Tuning a minibinder against a NIPSNAP domain protein

The starting design is a helical minibinder of 72 residues, modelled against a loop-rich patch of a NIPSNAP domain-containing protein from Bacteroidota. Every structure and binding effect here is computed, not measured.

The target sequence, possibly one domain of the protein: MFIERNVFYLKFGASRAAIQLWKDYLSAAHEFDDQIQARLLTDLSGTGYVLVLELTYPTYAELEPSRCRLTQLPSWREFYQKFIPLCERSERTLYKTEVAY

The starting binder: SSAEARRRAYLHLFDALVTLGDEERIRRKVRAIARRNPEAGRALRALAERYLRESPDEEGKGYARAIYEELS

Predicted complex (target, then binder):
Amino acid sequence: MFIERNVFYLKFGASRAAIQLWKDYLSAAHEFDDQIQARLLTDLSGTGYVLVLELTYPTYAELEPSRCRLTQLPSWREFYQKFIPLCERSERTLYKTEVAY
Amino acid sequence: SSAEARRRAYLHLFDALVTLGDEERIRRKVRAIARRNPEAGRALRALAERYLRESPDEEGKGYARAIYEELS
């Protein structure tokens, strides 16, 4: 099991809009493909305006861009073009789950 | 520093208020907060002014304006 963690550092005042865009997209994506496992998180403390998208993949093969479930809807590009201007920068890290209970 | 920690806490409080997306709830909560903590009230007003200047979220600016008006 693998986790992709995307940390988006948002522009000041962009958090509400960014959350809404992701909620709407993830809802539609999950309706289309219920195998998508995603968490959308915001910081409760720290610097503020931090949005985290965590994706869970059963196998390493699902990390291949051509196999990406999150981006398979036609509406992905339109959504992402609205989201990216709300960000200052982002970081993507891949994790291997060594144990889960 | 404790001052920086307080500034961050007010930032998170402000963002939570805007994210409620319900003007009437926002106004009630802001009034209650400012009554109990005038420093928080001043911080929220300053953040509302900044939001109106800088935010790319036009709908969010409506909520920030509501906050500013309650604290003015």

On binder helix 1, Arg8 and His12 lie along the target loop from Asp43 to Thr47, while Leu11 and Asp15 meet target Tyr49. Leu47, Arg50 and Tyr51 of helix 3 gather around target Phe12. In the following binder loop, Ser55 and Pro56 rest on target Gly13, Ala14 and Leu86, and Asp57 joins Glu59 of helix 4 in salt bridges to target Arg16. Every substitution is in the binder, and each mutant is compared with the parent sequence, the best design so far.

Pro56Asp is computed to be strongly unfavorable. The proline ring sits against target Ala14 and Leu86, whereas the mutant has no reliable pose. A charged, more flexible residue probably suits this nonpolar spot poorly.

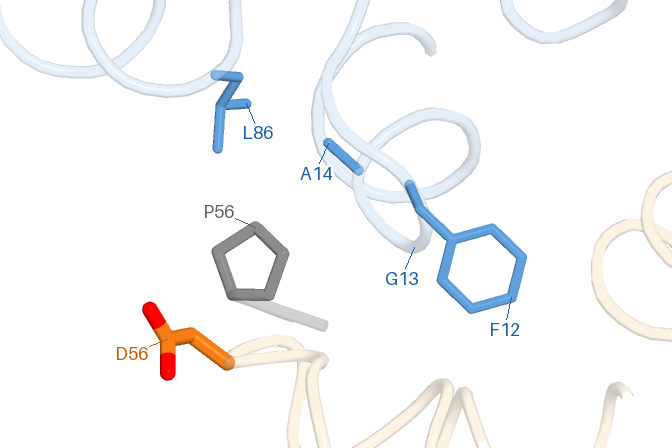
Pro56Asp near target Ala14 and Leu86, with the old side chain in gray, the new one in orange and target residues in blue. Here and below, any dashes link polar atoms that lie close in one sampled model; the discussion ignores those that don't recur across predictions.

Asp15Pro + Asp57Phe gives a large predicted loss. The aspartates contact target Tyr49 and Arg16, respectively, and without them the binder cannot be confidently placed. Proline may distort helix 1, and phenylalanine cannot form a salt bridge, so either could be responsible.

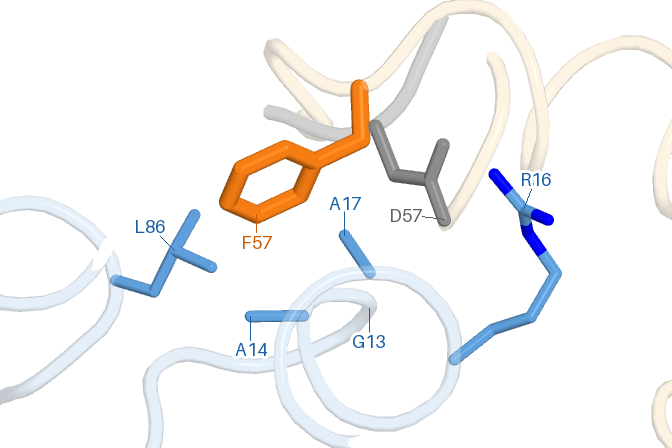
Asp57Phe, overlaid on the parent pose, near target Arg16 and Ala17.

Leu47Met + Tyr51Leu ranks lower. Both original side chains lean on target Phe12, and Tyr51 also hydrogen-bonds to the backbone of target Gly13. The new contacts are uncertain, but a leucine side chain offers neither the aromatic ring nor the hydroxyl.

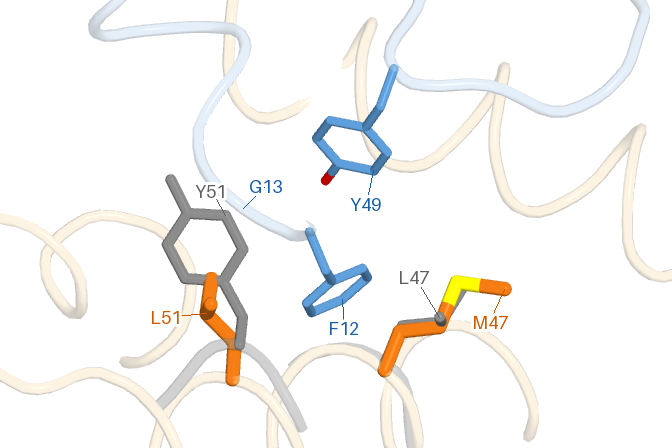
Leu47Met + Tyr51Leu on the parent pose, with target Phe12, Gly13 and Tyr49.

Leu11Phe + Asp57Trp is predicted to diminish binding sharply. It enlarges a side chain that touches target Phe12 and Tyr49 and removes a charge paired with target Arg16. No dependable pose emerges, and the effects of bulk and charge cannot be separated.

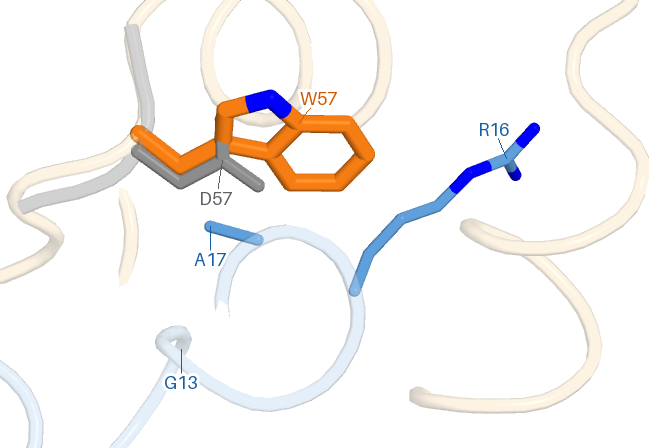
Asp57Trp beside target Gly13, Arg16 and Ala17.

For Leu11Gly + Asp57Leu, the predicted effect is negative. The binder's placement becomes unclear. Glycine has no side chain to offer target Phe12 and Tyr49 and tends to loosen helices, while leucine cannot match the charge of target Arg16.

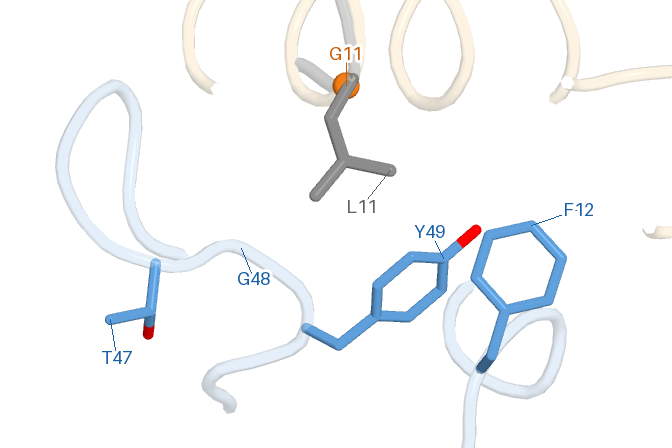
Leu11Gly on the parent pose, near target Phe12 and Tyr49.

Leu11Ala + Arg50Glu ranks far lower. Both parent residues contact target Phe12. The mutant's pose is too uncertain to read, though shortening one side chain and reversing the other's charge plausibly disrupts the surface around that ring.

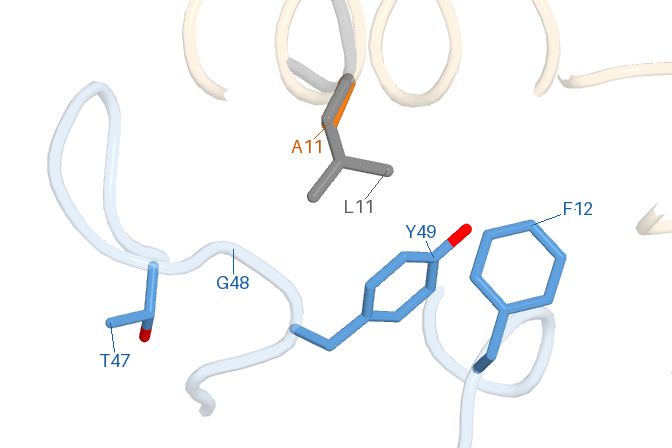
Leu11Ala superimposed on the parent pose, facing target Phe12 and Tyr49.

Asp57Asn + Gly60Ile is computed to be unfavorable. Asparagine keeps the shape of aspartate without its charge, and isoleucine adds bulk where helix 4 only grazes target Arg16. Either might disturb the arginine, but there is no trustworthy pose to show it.

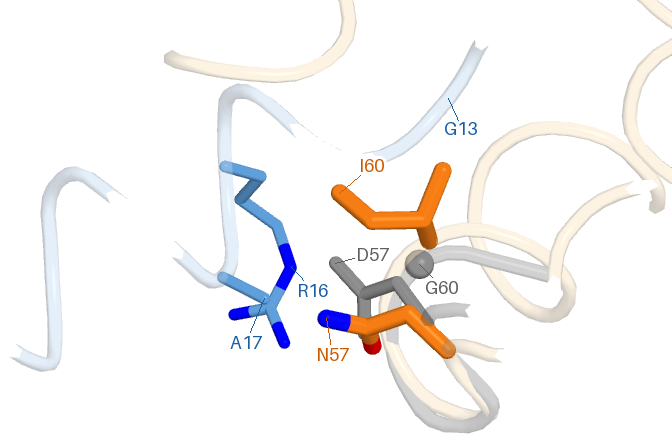
Asp57Asn + Gly60Ile on the parent pose, around target Arg16.

Ser55Thr brings a predicted loss. Threonine, like serine, touches target Gly13 and hydrogen-bonds to its backbone, so the contacts do not explain the result.

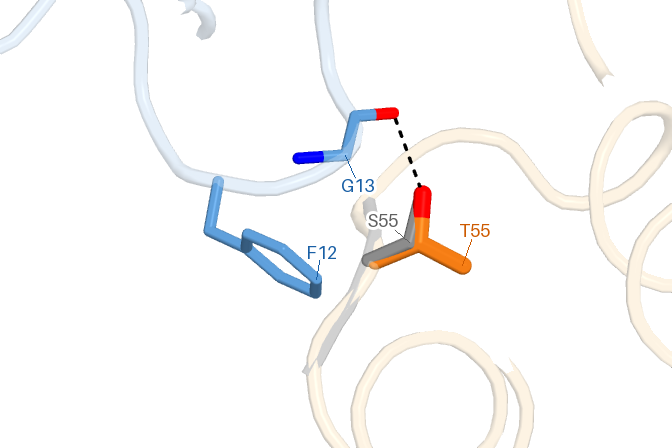
Ser55Thr next to target Phe12 and Gly13.

Leu11Ser + Arg50Met is predicted to diminish binding. Both positions border target Phe12 in the parent sequence, and the mutant has no well-defined placement. Small, polar serine may be a poor stand-in for leucine, although methionine could also contribute.

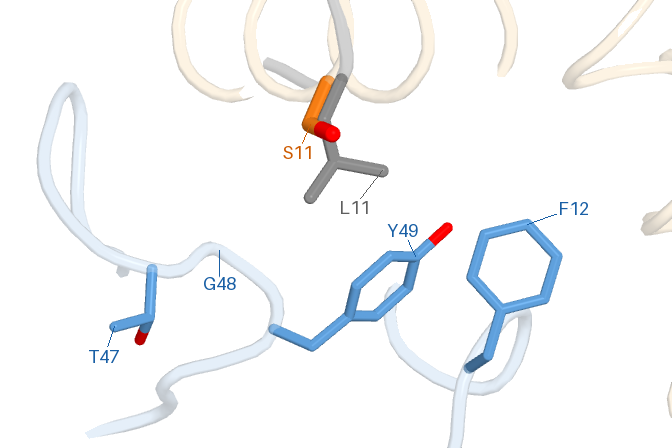
Leu11Ser laid over the parent pose, with target Phe12 and Tyr49.

Thr19Asn is computed to be favorable and joins the parent sequence. The threonine, late in helix 1, has no consistent target contact, while asparagine just brushes target Arg16. An amide is a plausible partner for arginine, but so faint a contact explains little.

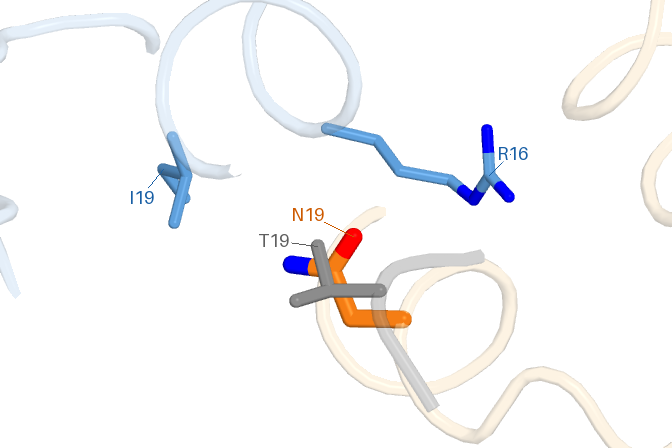
Thr19Asn with target Arg16 and Ile19.

Asp15Asn + Val18Leu gives a large predicted gain, and both substitutions are carried forward. Position 15 hydrogen-bonds to target Tyr49 before and after. Leu18 lies against target Arg16, which valine scarcely reaches, and binder Asp57 and Tyr63 now press on that arginine too. Meanwhile, binder Leu11, Asp57 and Glu59 give up their packing against target Phe12, Ala17 and Arg16, respectively. A snugger enclosure for the arginine may be the benefit, but neither substitution is tested alone.

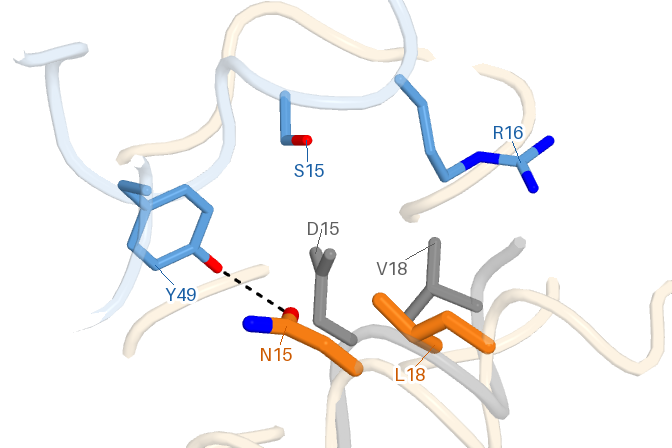
Asp15Asn + Val18Leu with target Ser15, Arg16 and Tyr49.

The predicted effect of Glu59Gln + Gly60Ala is strongly negative. Glu59 forms a salt bridge with target Arg16, and Gly60 sits at the arginine's edge. With no reliable pose for the mutant, lost charge and crowding by the new methyl group both remain possible causes.

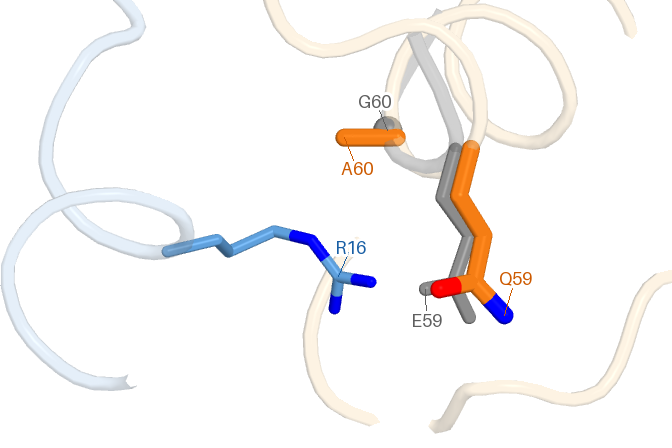
Glu59Gln + Gly60Ala on the parent pose, beside target Arg16.

Asp57Glu ranks far lower. The salt bridge to target Arg16 survives, Glu57 also reaches target Ala17, and binder Glu54 picks up target Phe12. However, binder Pro56 leaves target Ala14 and Leu86. The extra methylene appears to shift the loop, suggesting that length matters here even when charge is preserved.

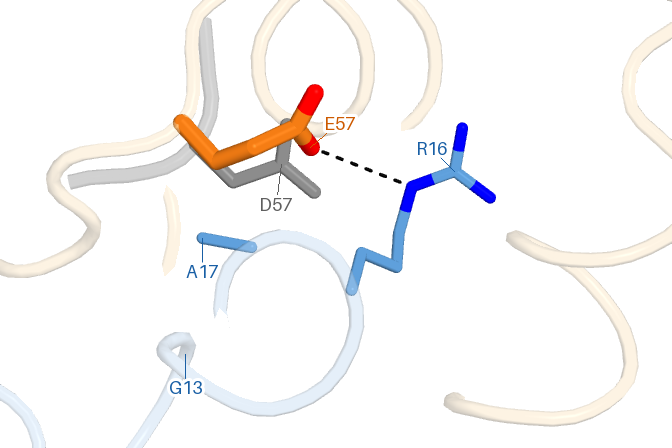
Asp57Glu near target Gly13, Arg16 and Ala17.

Arg8Tyr + Gly21Asp is predicted to boost binding, and this mutant becomes the parent sequence. Tyrosine covers target Gly46 and Thr47, as arginine does. In the loop after helix 1, Asp21 adds a salt bridge to target Arg16 where glycine has no lasting contact. That bridge is an appealing explanation, though the tyrosine may share the credit.

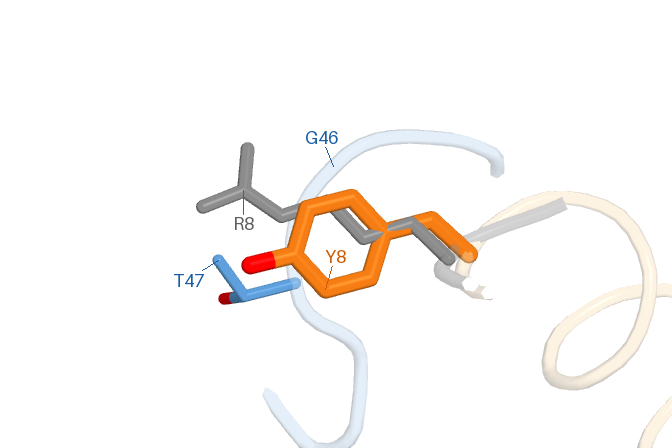
Arg8Tyr against target Gly46 and Thr47.

Ser55Asp is computed to be highly unfavorable. Serine's hydrogen bond to the backbone of target Gly13 disappears, and aspartate finds no stable partner. Binder Pro56 also moves from target Ala14 and Leu86 to Gly13. Together with the threonine result, this suggests a position sensitive to anything larger than serine.

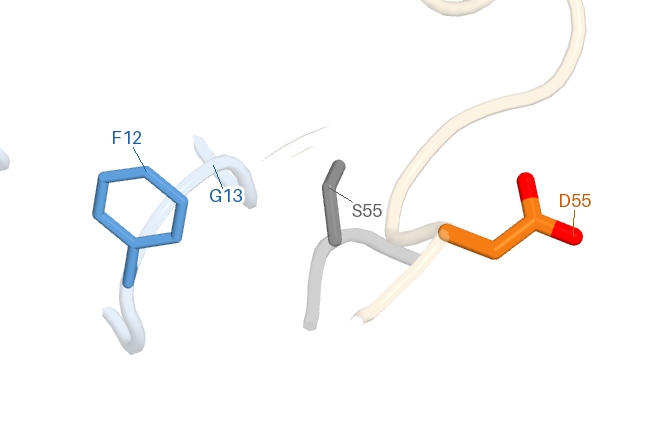
Ser55Asp beside target Phe12 and Gly13.

Leu11Phe + Arg50Gln produces a large predicted loss. Phenylalanine keeps leucine's contact with target Tyr49 and adds target Phe12, which glutamine touches just as arginine does. These contacts leave the loss unexplained, a reminder that touching more of the target need not help.

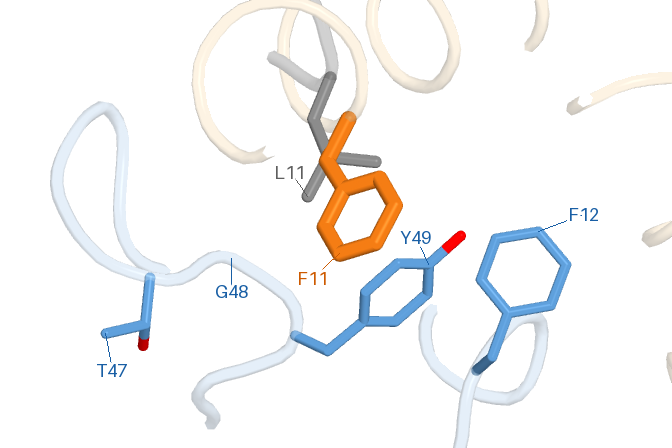
Leu11Phe with target Phe12 and Tyr49.

Tyr8Arg + His12Asn is predicted to diminish binding greatly. His12 lies across target Asp43, Leu44 and Ser45 and hydrogen-bonds to the backbone of target Ser45 and Gly46, whereas asparagine merely skims Leu44. Arg8 hardly reaches the target loop, and binder Asn15 loses its packing against target Tyr49. Since arginine sits well at position 8 in earlier designs, losing histidine is the likelier cause, though it is not isolated.

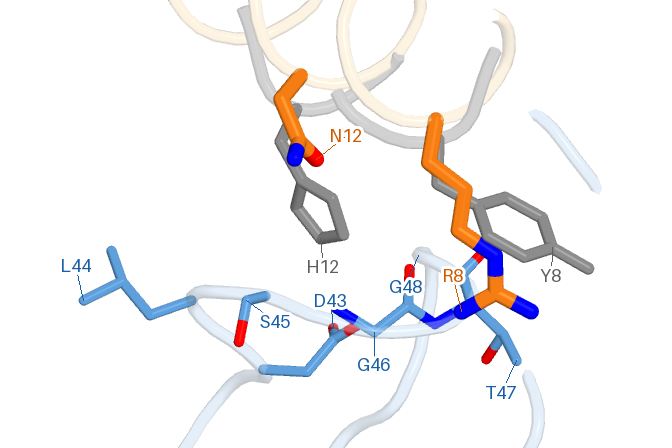
Tyr8Arg + His12Asn along the target loop from Asp43 to Gly48.

Asn15Ala + Asp21Tyr ranks lower. Alanine gives up the hydrogen bond and packing with target Tyr49, while tyrosine touches target Arg16 without aspartate's salt bridge. Binder Tyr51 also loses its hydrogen bond to target Gly13, and binder Pro56 and Tyr63 come away from target Leu86 and Arg16, respectively. The original polar contacts may help seat the whole binder.

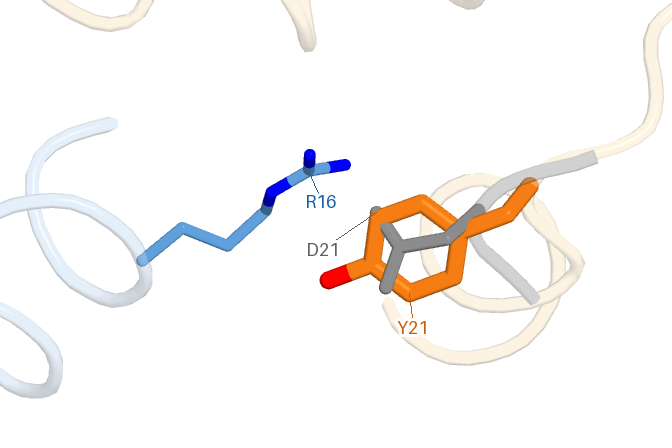
Asp21Tyr next to target Arg16.

The best design overall carries Arg8Tyr + Asp15Asn + Val18Leu + Thr19Asn + Gly21Asp. It ranks far higher than the starting design, and its interface is predicted with confidence. In this model, both Asn19 and the backbone of Leu18 hydrogen-bond to target Arg16.

The final binder: SSAEARRYAYLHLFNALLNLDDEERIRRKVRAIARRNPEAGRALRALAERYLRESPDEEGKGYARAIYEELS

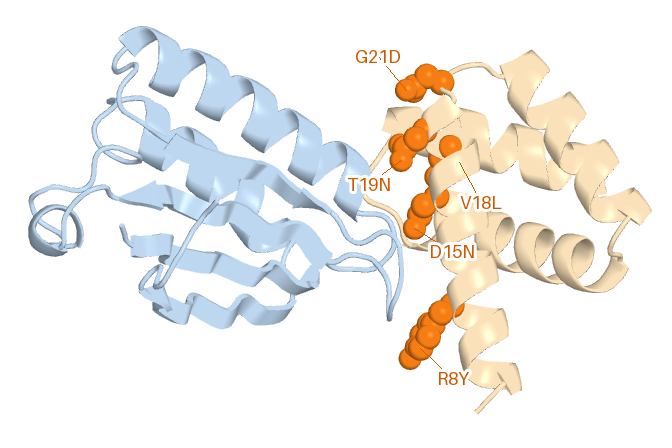
The whole final complex, with the target in pale blue, the binder in pale orange and side chains that differ from the start as orange spheres.

The predictions favor a binder that surrounds target Arg16 with complementary chemistry: acidic side chains at binder positions 21, 57 and 59, an amide at 19, and packing from Leu18 and Tyr63. In the binder loop they prefer Ser55 for the target Gly13 backbone, Pro56 for target Ala14 and Leu86, and the shorter acid, aspartate, at 57. Larger residues at 55, aspartate at 56 and glutamate at 57 are the clearest things to avoid, because each is computed to be unfavorable on its own.

The remaining preferences rest on paired substitutions and are less certain. The predictions favor binder Tyr8 and His12 along the target loop from Asp43 to Thr47, a medium-sized leucine at 11 and a hydrogen-bonding side chain at 15 against target Tyr49, and binder Leu47, Arg50 and Tyr51 around target Phe12. They disfavor designs that shrink or enlarge binder Leu11, add bulk at binder Gly60, or neutralize the acids facing target Arg16.